Researcher: The target is N-(5'-phosphoribosyl)anthranilate isomerase from Planctomycetia.

Target sequence: MKQLFQTKVCGITSITDARICVEAGVDAIGLNFFPESPRSISPELAITIAEAVRGKIKLVGLFVNETPKVIRDLHAAVGFDYVQLHGDEDPYYLKNLSPLPLIKAFRCQSNHPATIIDYLGACTTLDVTLQAILLDAYQPGTYGGTGHQLDWETLDLQTSTFGGLPIILAGGITDENVIDAITSARPQAIDTASGVESAPGRKDRDKVQRFSERARLTFDSPENT

Starting minibinder: MKKKETEEFRKELKEFLEELYEGKEHKETIIERALDAFENYLKNGTMNSVEEGKEFFEWIANL

Here is the predicted structure of the unmutated complex.
């Protein structure tokens, strides 16, 4: 099983921003295909971004309640390293995408840990393999650079609660709070989107660079290994 | 849901989305698409209030 990335910057909408992430040493970028998102991009733009950065950074395609056929077609055209499912997709839906390299995201606000454990048990019963889960800890009432502190002490990521799967922590993470997020929750990976932007869908070079460097140094610390 | 209530909810959500998507290229198209989806959610009972719409699209904006 290939090793998961440690840092992801989601919501890349231009080649310029993709290159900012490559230059900053970010391990993965997210390409959003949910049409109602301010960060959604066309398949044509996604192909162009992928061609510009292929082999330099991992590509994650993000989908919300999309059909398996559209996901497979986009994967074939773009070449994702992972497919991230961030909607209400059930384990039977995920079986229909096998053997794509799947990440399943859960909103912490609407998913009790026991619900996630039951979901993963159903995946096991159906012989569905996940590469990781993503825990989206976003709290409502925060947008546009105002920031919202994650309540890391309520997350129990220090155990094998979720079947030993790698855990990506997301939701409200910024260059300013990423050290605290990693040291408190001890995830295997960290994800940011708006937390490193100057405007919706536009990355801030300095914020991306600080996010990447702070995350890397924190993950490399002997106390966090 | 009454047509008047739907129009009032759409107007309120639009004002919220204008702030949420400030600075986004092509925001008018994205906002109109989101408002159309919201009206469908109201019509089919997936959502019952403008507050549910605000929470959903705020979350979407942070993906």
């Amino acid at each position: 099983m290939k090793q998961l990335f440690q840092t992801k910057v989601c919501g890349i909408t231009s080649i310029t921003d993709a290159r900012i992430c490559v230059e900053a040493g970010v391990d993965a970028i997210g390409l959003n295909f949910f049409p109602e998102s301010p960060r959604s991009i066309s398949p044509e733009l996604a192909i162009t971004i992928a061609e510009a950065v292929r082999g330099k950074i991992k590509l994650v395609g993000l989908f919300v309640n999309e059909t398996p056929k559209v996901i497979r077609d986009l994967h074939a055209a773009v070449g994702f390293d992972y497919v991230q499912l961030h909607g209400d997709e059930d384990p039977y839906y995920l079986k229909n995408l096998s053997p794509l390299p799947l990440i399943k995201a859960f909103r912490c606000q609407s998913n009790h840990p026991a619900t996630i454990i039951d979901y993963l048990g159903a995946c096991t019963t159906l012989d569905v393999t996940l590469q990781a889960i993503l825990l989206d800890a976003y709290q409502p009432g925060t947008y546009g650079g105002t920031g919202h502190q994650l309540d890391w002490e309520t997350l129990d990521l220090q155990t094998s609660t979720f079947g030993g799967l790698p855990i990506i922590l997301a939701g409200g993470i910024t260059d300013e709070n990423v050290i605290d997020a990693i040291t408190s929750a001890r995830p295997q990976a960290i994800d940011t989107a708006s937390g490193v932007e100057s405007a919706p869908g536009r990355k801030d070079r300095d914020k991306v660079q600080r996010f990447s460097e702070r995350a890397r140094l924190t993950f490399d610390s002997p106390e966090n290994t | 849901m009454k047509k008047k209530e739907t129009e009032e909810f759409r107007k309120e959500l639009k004002e919220f989305l204008e702030e949420l998507y400030e600075g986004k290229e092509h925001k008018e198209t994205i906002i109109e698409r989101a408002l159309d989806a919201f009206e469908n959610y109201l019509k089919n009972g997936t959502m019952n209030s403008v507050e549910e719409g605000k929470e959903f699209f705020e979350w979407i904006a942070n993906l």

Modeller: All the structures here are computed, and every effect on binding is predicted from them rather than measured.

Researcher: What does E39D, in the binder's second helix, do?

Modeller: The starting design has no reliable placement on the target, so Glu39 has no assignable partners. Predicted binding is about the same. Aspartate keeps the charge on a shorter side chain, and the placement stays uncertain.

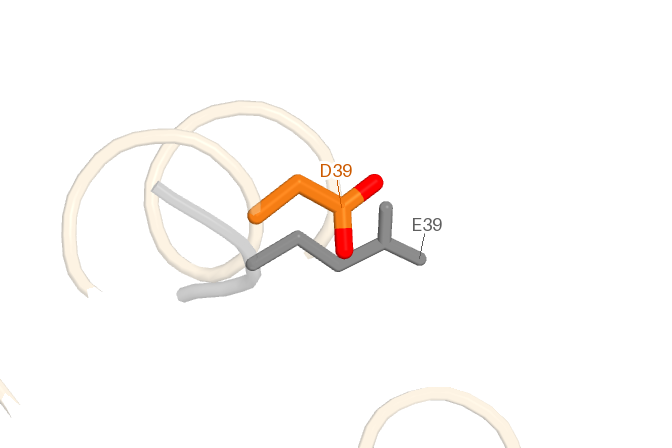
Close-up of E39D, with the old side chain gray and the new one orange; target residues, blue in close-ups, are too distant to appear here. Each close-up shows one of several predicted models, with close polar atoms joined by dashes; a bond that most other predictions lack is treated as absent in the text.

Researcher: And N62L, in the third helix?

Modeller: Asn62's contacts are likewise unknown. This candidate scores below the start. A polar amide becomes a hydrophobic group, but without a dependable binding geometry the cause is unclear.

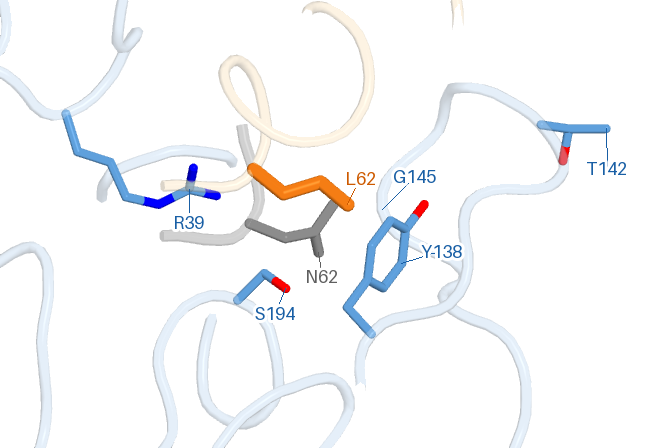
N62L with target residues Arg39, Tyr138 and Ser194.

Researcher: What about Y21W in the first helix together with R33Y in the second?

Modeller: Neither original residue has a trustworthy contact. The modelled interaction gets weaker. The pair enlarges a ring and removes a positive charge, but the binder remains unsettled and the two effects cannot be separated.

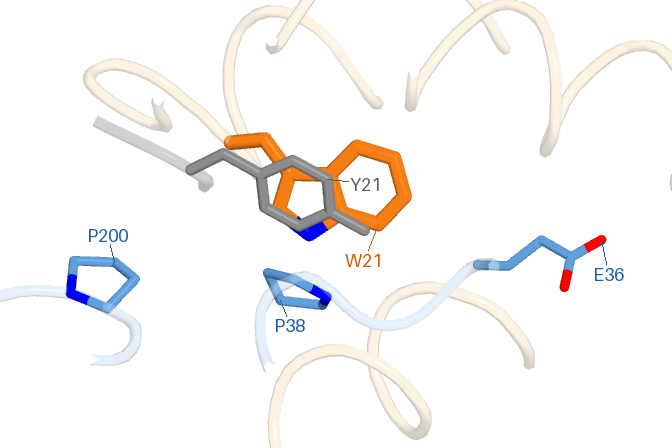
Y21W with target residues Glu36, Pro38 and Pro200.

Researcher: How does I60Q, in the third helix, fare?

Modeller: What Ile60 touches in the starting design is uncertain. Predicted binding is weaker with glutamine. No clear interface emerges, so a preference for hydrophobic side chains here is only an inference.

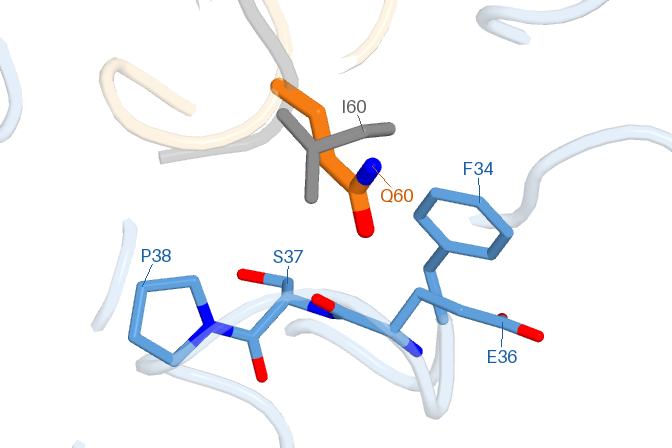
I60Q with target residues Phe34, Glu36, Ser37 and Pro38.

Researcher: And E55Q, on the same helix?

Modeller: Glu55 cannot be placed against the target either. The candidate scores about level with the start. Removing this charge leaves the binding geometry unresolved.

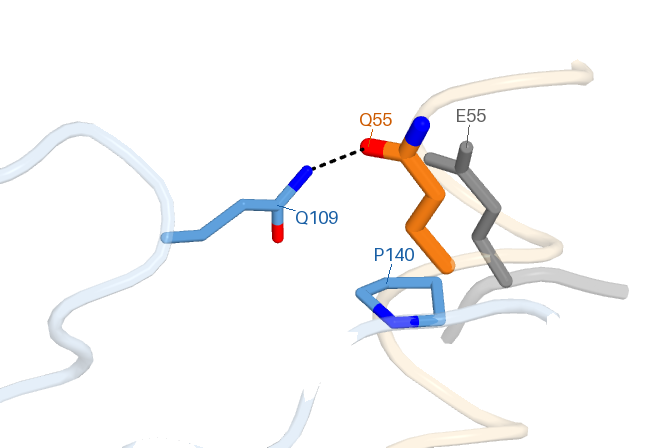
E55Q with target residues Gln109 and Pro140.

Researcher: What happens with I30V in the second helix plus E58A in the third?

Modeller: Neither Ile30 nor Glu58 has defined partners. The modelled interaction is essentially unchanged. Trimming both side chains gives no reliable placement, and the starting design remains the current lead.

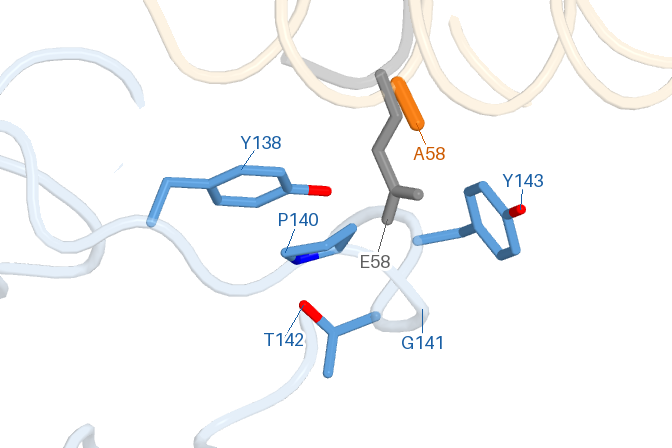
E58A with target residues Tyr138, Pro140 and Gly141.

Researcher: What about K24W, in the loop between the first two helices?

Modeller: Lys24 also has no assignable contacts. Predicted binding is far stronger, and this candidate becomes the current lead. The binder now has a defined position, with Trp24 lying against the target's Pro38, Arg39, Pro200 and Gly201. Proline rings and glycine backbone offer good surfaces for a broad, flat indole, which probably anchors the binder by spanning two target loops.

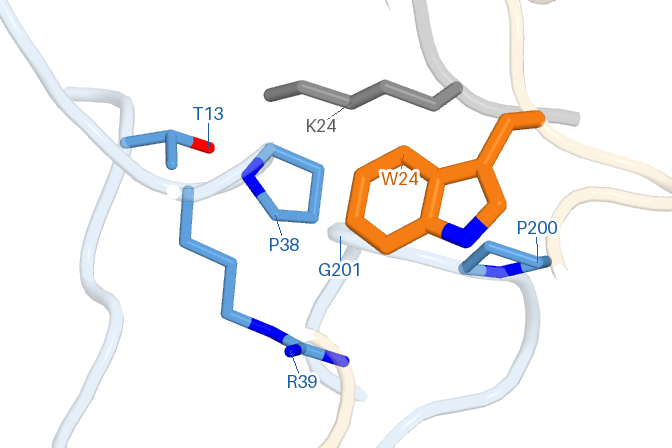
K24W with target residues Pro38, Arg39, Pro200 and Gly201.

Researcher: With Trp24 in place, what does Y41N do in the second helix?

Modeller: Tyr41 hydrogen-bonds to the target's Glu36. The candidate scores below the current lead. Asn41 makes no consistent contact with the target. Asparagine can donate a hydrogen bond, but is probably too short to reach that carboxylate.

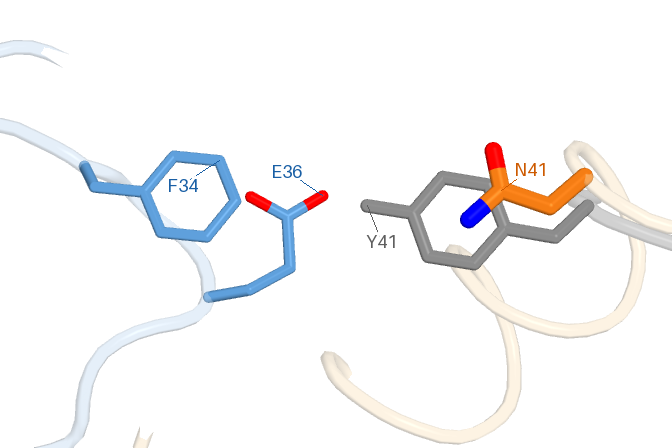
Y41N with target residues Phe34 and Glu36.

Researcher: And W24Y, back in the loop?

Modeller: Trp24 covers the target's Pro38, Arg39, Pro200 and Gly201. With tyrosine, the modelled interaction gets weaker. Tyr24 still meets both prolines and the glycine, but hydrogen-bonds to Arg39 instead of resting against it. The binder's Tyr41 also loses its bond to target Glu36. The larger ring seems to be worth more than the new polar contact, and Trp24 stays.

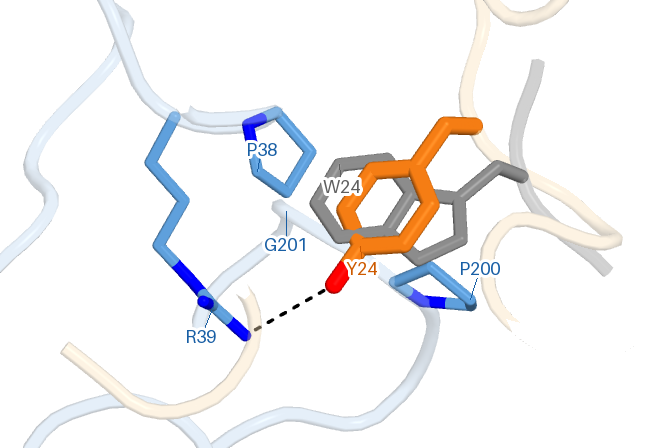
W24Y with target residues Pro38, Arg39, Pro200 and Gly201.

Researcher: What about Y21F, in the first helix?

Modeller: Tyr21 rests on the target's Pro38. Predicted binding hardly moves, so the current lead keeps tyrosine. Phe21 makes the same contact, suggesting that the ring does the work and the hydroxyl adds little.

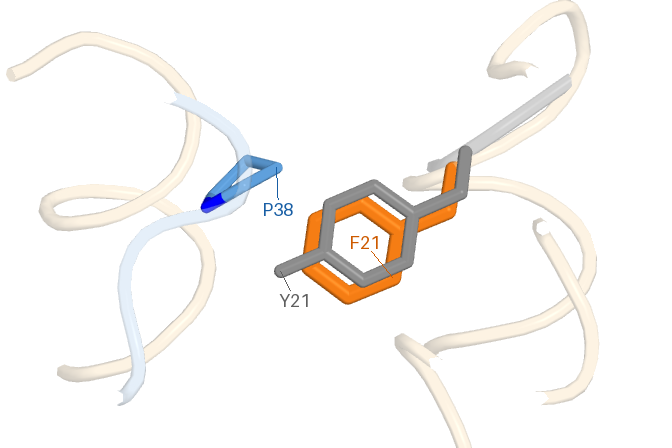
Y21F with target residue Pro38.

Researcher: How does F56Y, in the third helix, compare?

Modeller: Phe56 sits against the target's Phe34. This candidate scores above the current lead and replaces it. Tyr56 trades that contact for a hydrogen bond to target Glu36, while the binder's Tyr41 gains packing against Glu36 and its Phe57 loses it. The likely benefit is a second hydroxyl donating to the same carboxylate.

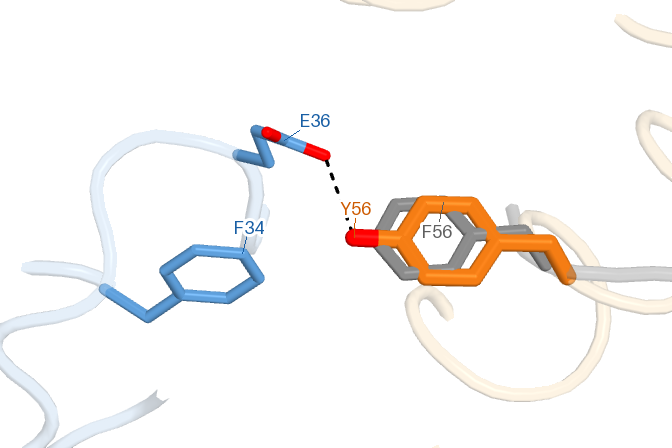
F56Y with target residues Phe34 and Glu36.

Researcher: And F57H, next door?

Modeller: Phe57 now only grazes the target's Glu36. Predicted binding is weaker with histidine. His57 is just as peripheral, while the binder's Tyr56 gains packing against Glu36 and its Ala37 loses it. These contacts do not clearly explain the result; phenylalanine may help support the binder's own helices.

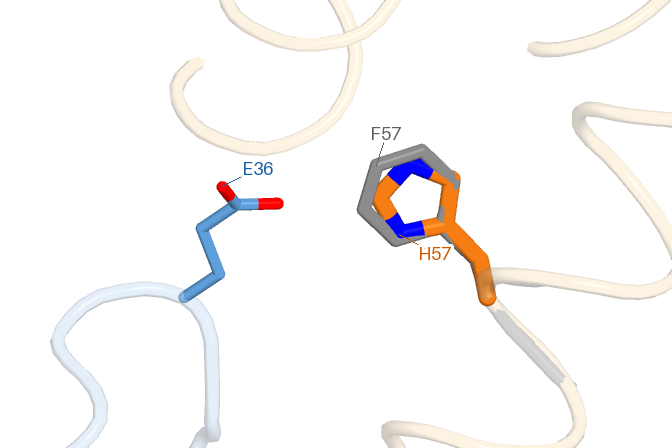
F57H with target residue Glu36.

Researcher: What about R33W in the second helix with E55F in the third?

Modeller: Arg33 hydrogen-bonds to the backbone of target Pro35, and Glu55 lies against target Pro140. The modelled interaction gets far weaker. Trp33 contacts the target's Pro35 and Glu36, and Phe55 its Gln109 and Pro140, but the backbone bond is gone and binder Ala37 no longer meets Glu36. The bulky rings may disturb a close fit, though neither change can be blamed alone.

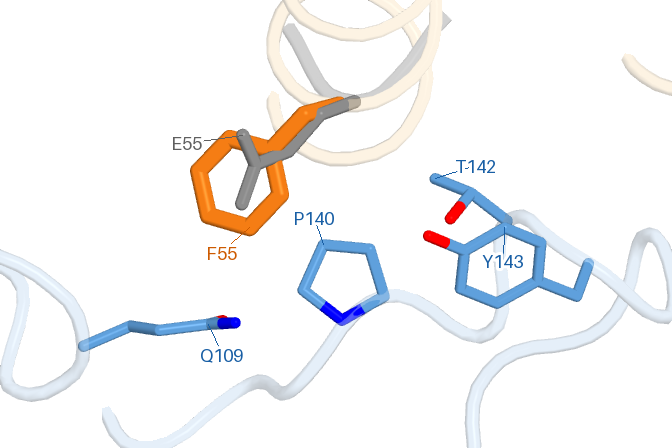
E55F with target residues Gln109, Pro140, Thr142 and Tyr143.

Researcher: What does I60V do in the third helix?

Modeller: Ile60 contacts the target's Phe34 and Ser37. The candidate roughly ties with the current lead, which stays as it is. Val60 keeps both partners and adds target Glu36, and the binder's Leu63 now reaches Phe34. A smaller hydrophobic side chain apparently serves about as well.

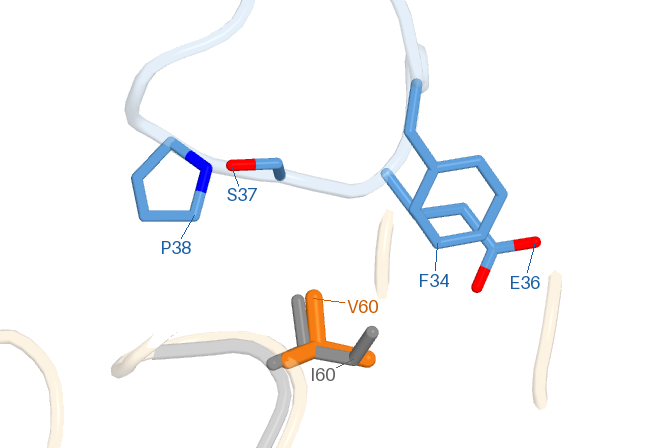
I60V with target residues Phe34, Glu36, Ser37 and Pro38.

Researcher: And I60V combined with N62E, on the same helix?

Modeller: Ile60 touches the target's Phe34 and Ser37, while Asn62 hydrogen-bonds to the target's Tyr138 and Ser194 and also leans on that tyrosine. Predicted binding is stronger, and both changes are kept.

Val60 contacts target Phe34 and Glu36. Glu62 retains the Tyr138 packing and the Ser194 bond, but not the bond to Tyr138. Elsewhere, binder Leu63 exchanges target Leu62 for Phe34, and binder Glu58 loses its contacts with Tyr138. Since I60V alone is neutral, the gain probably comes from glutamate, by itself or together with valine. Its carboxylate may accept the serine's hydrogen bond better, but the contacts do not settle this.

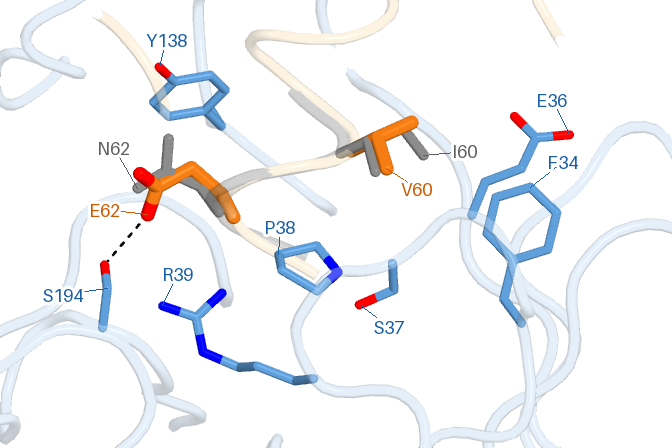
N62E and I60V with target residues Phe34, Glu36, Tyr138 and Ser194.

Researcher: Which design is best overall?

Modeller: The one carrying K24W, F56Y, I60V and N62E. It scores far above the start and has a confidently modelled interface.

Final sequence: MKKKETEEFRKELKEFLEELYEGWEHKETIIERALDAFENYLKNGTMNSVEEGKEYFEWVAEL

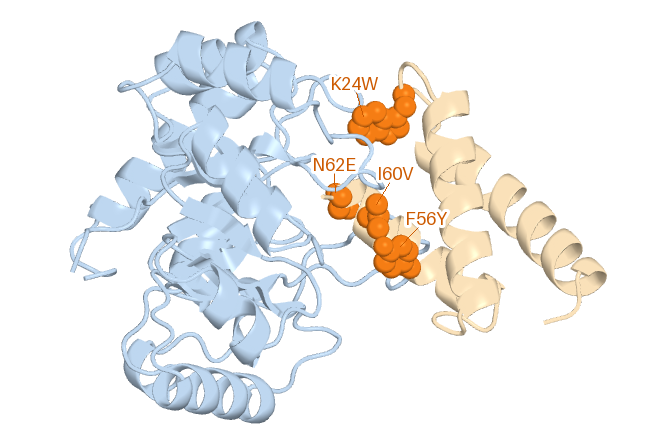
The whole final complex, with the target pale blue, the binder pale orange and the side chains changed by K24W, F56Y, I60V and N62E as orange spheres.

Researcher: So what does this target want from a binder?

Modeller: The predictions chiefly favor a large aromatic at binder position 24, tryptophan over tyrosine, spanning the target loops around Pro38 and Pro200. They also favor tyrosines at 41 and 56, long enough to donate hydrogen bonds to target Glu36. Position 60 suits isoleucine or valine against target Phe34, and valine pairs well with glutamate at 62, beside target Tyr138 and Ser194. At 21, either tyrosine or phenylalanine can cover target Pro38.

In the final model, binder Glu25 also forms a salt bridge with target Arg202, binder Trp59 lies against target His86 and Arg107 and bonds to Asp136, and the binder's C-terminal backbone bonds to target Ser37 and Arg39. No candidate isolates their contributions.

The predictions argue against a short side chain at binder position 41, histidine at 57, and bulky aromatics at 33 and 55 together. Glutamine at 60, leucine at 62 and Y21W with R33Y also score lower, though without a reliable structure. Both candidates that replace Arg33 carry a second change, so keeping its bond to the target's Pro35 backbone is a cautious inference.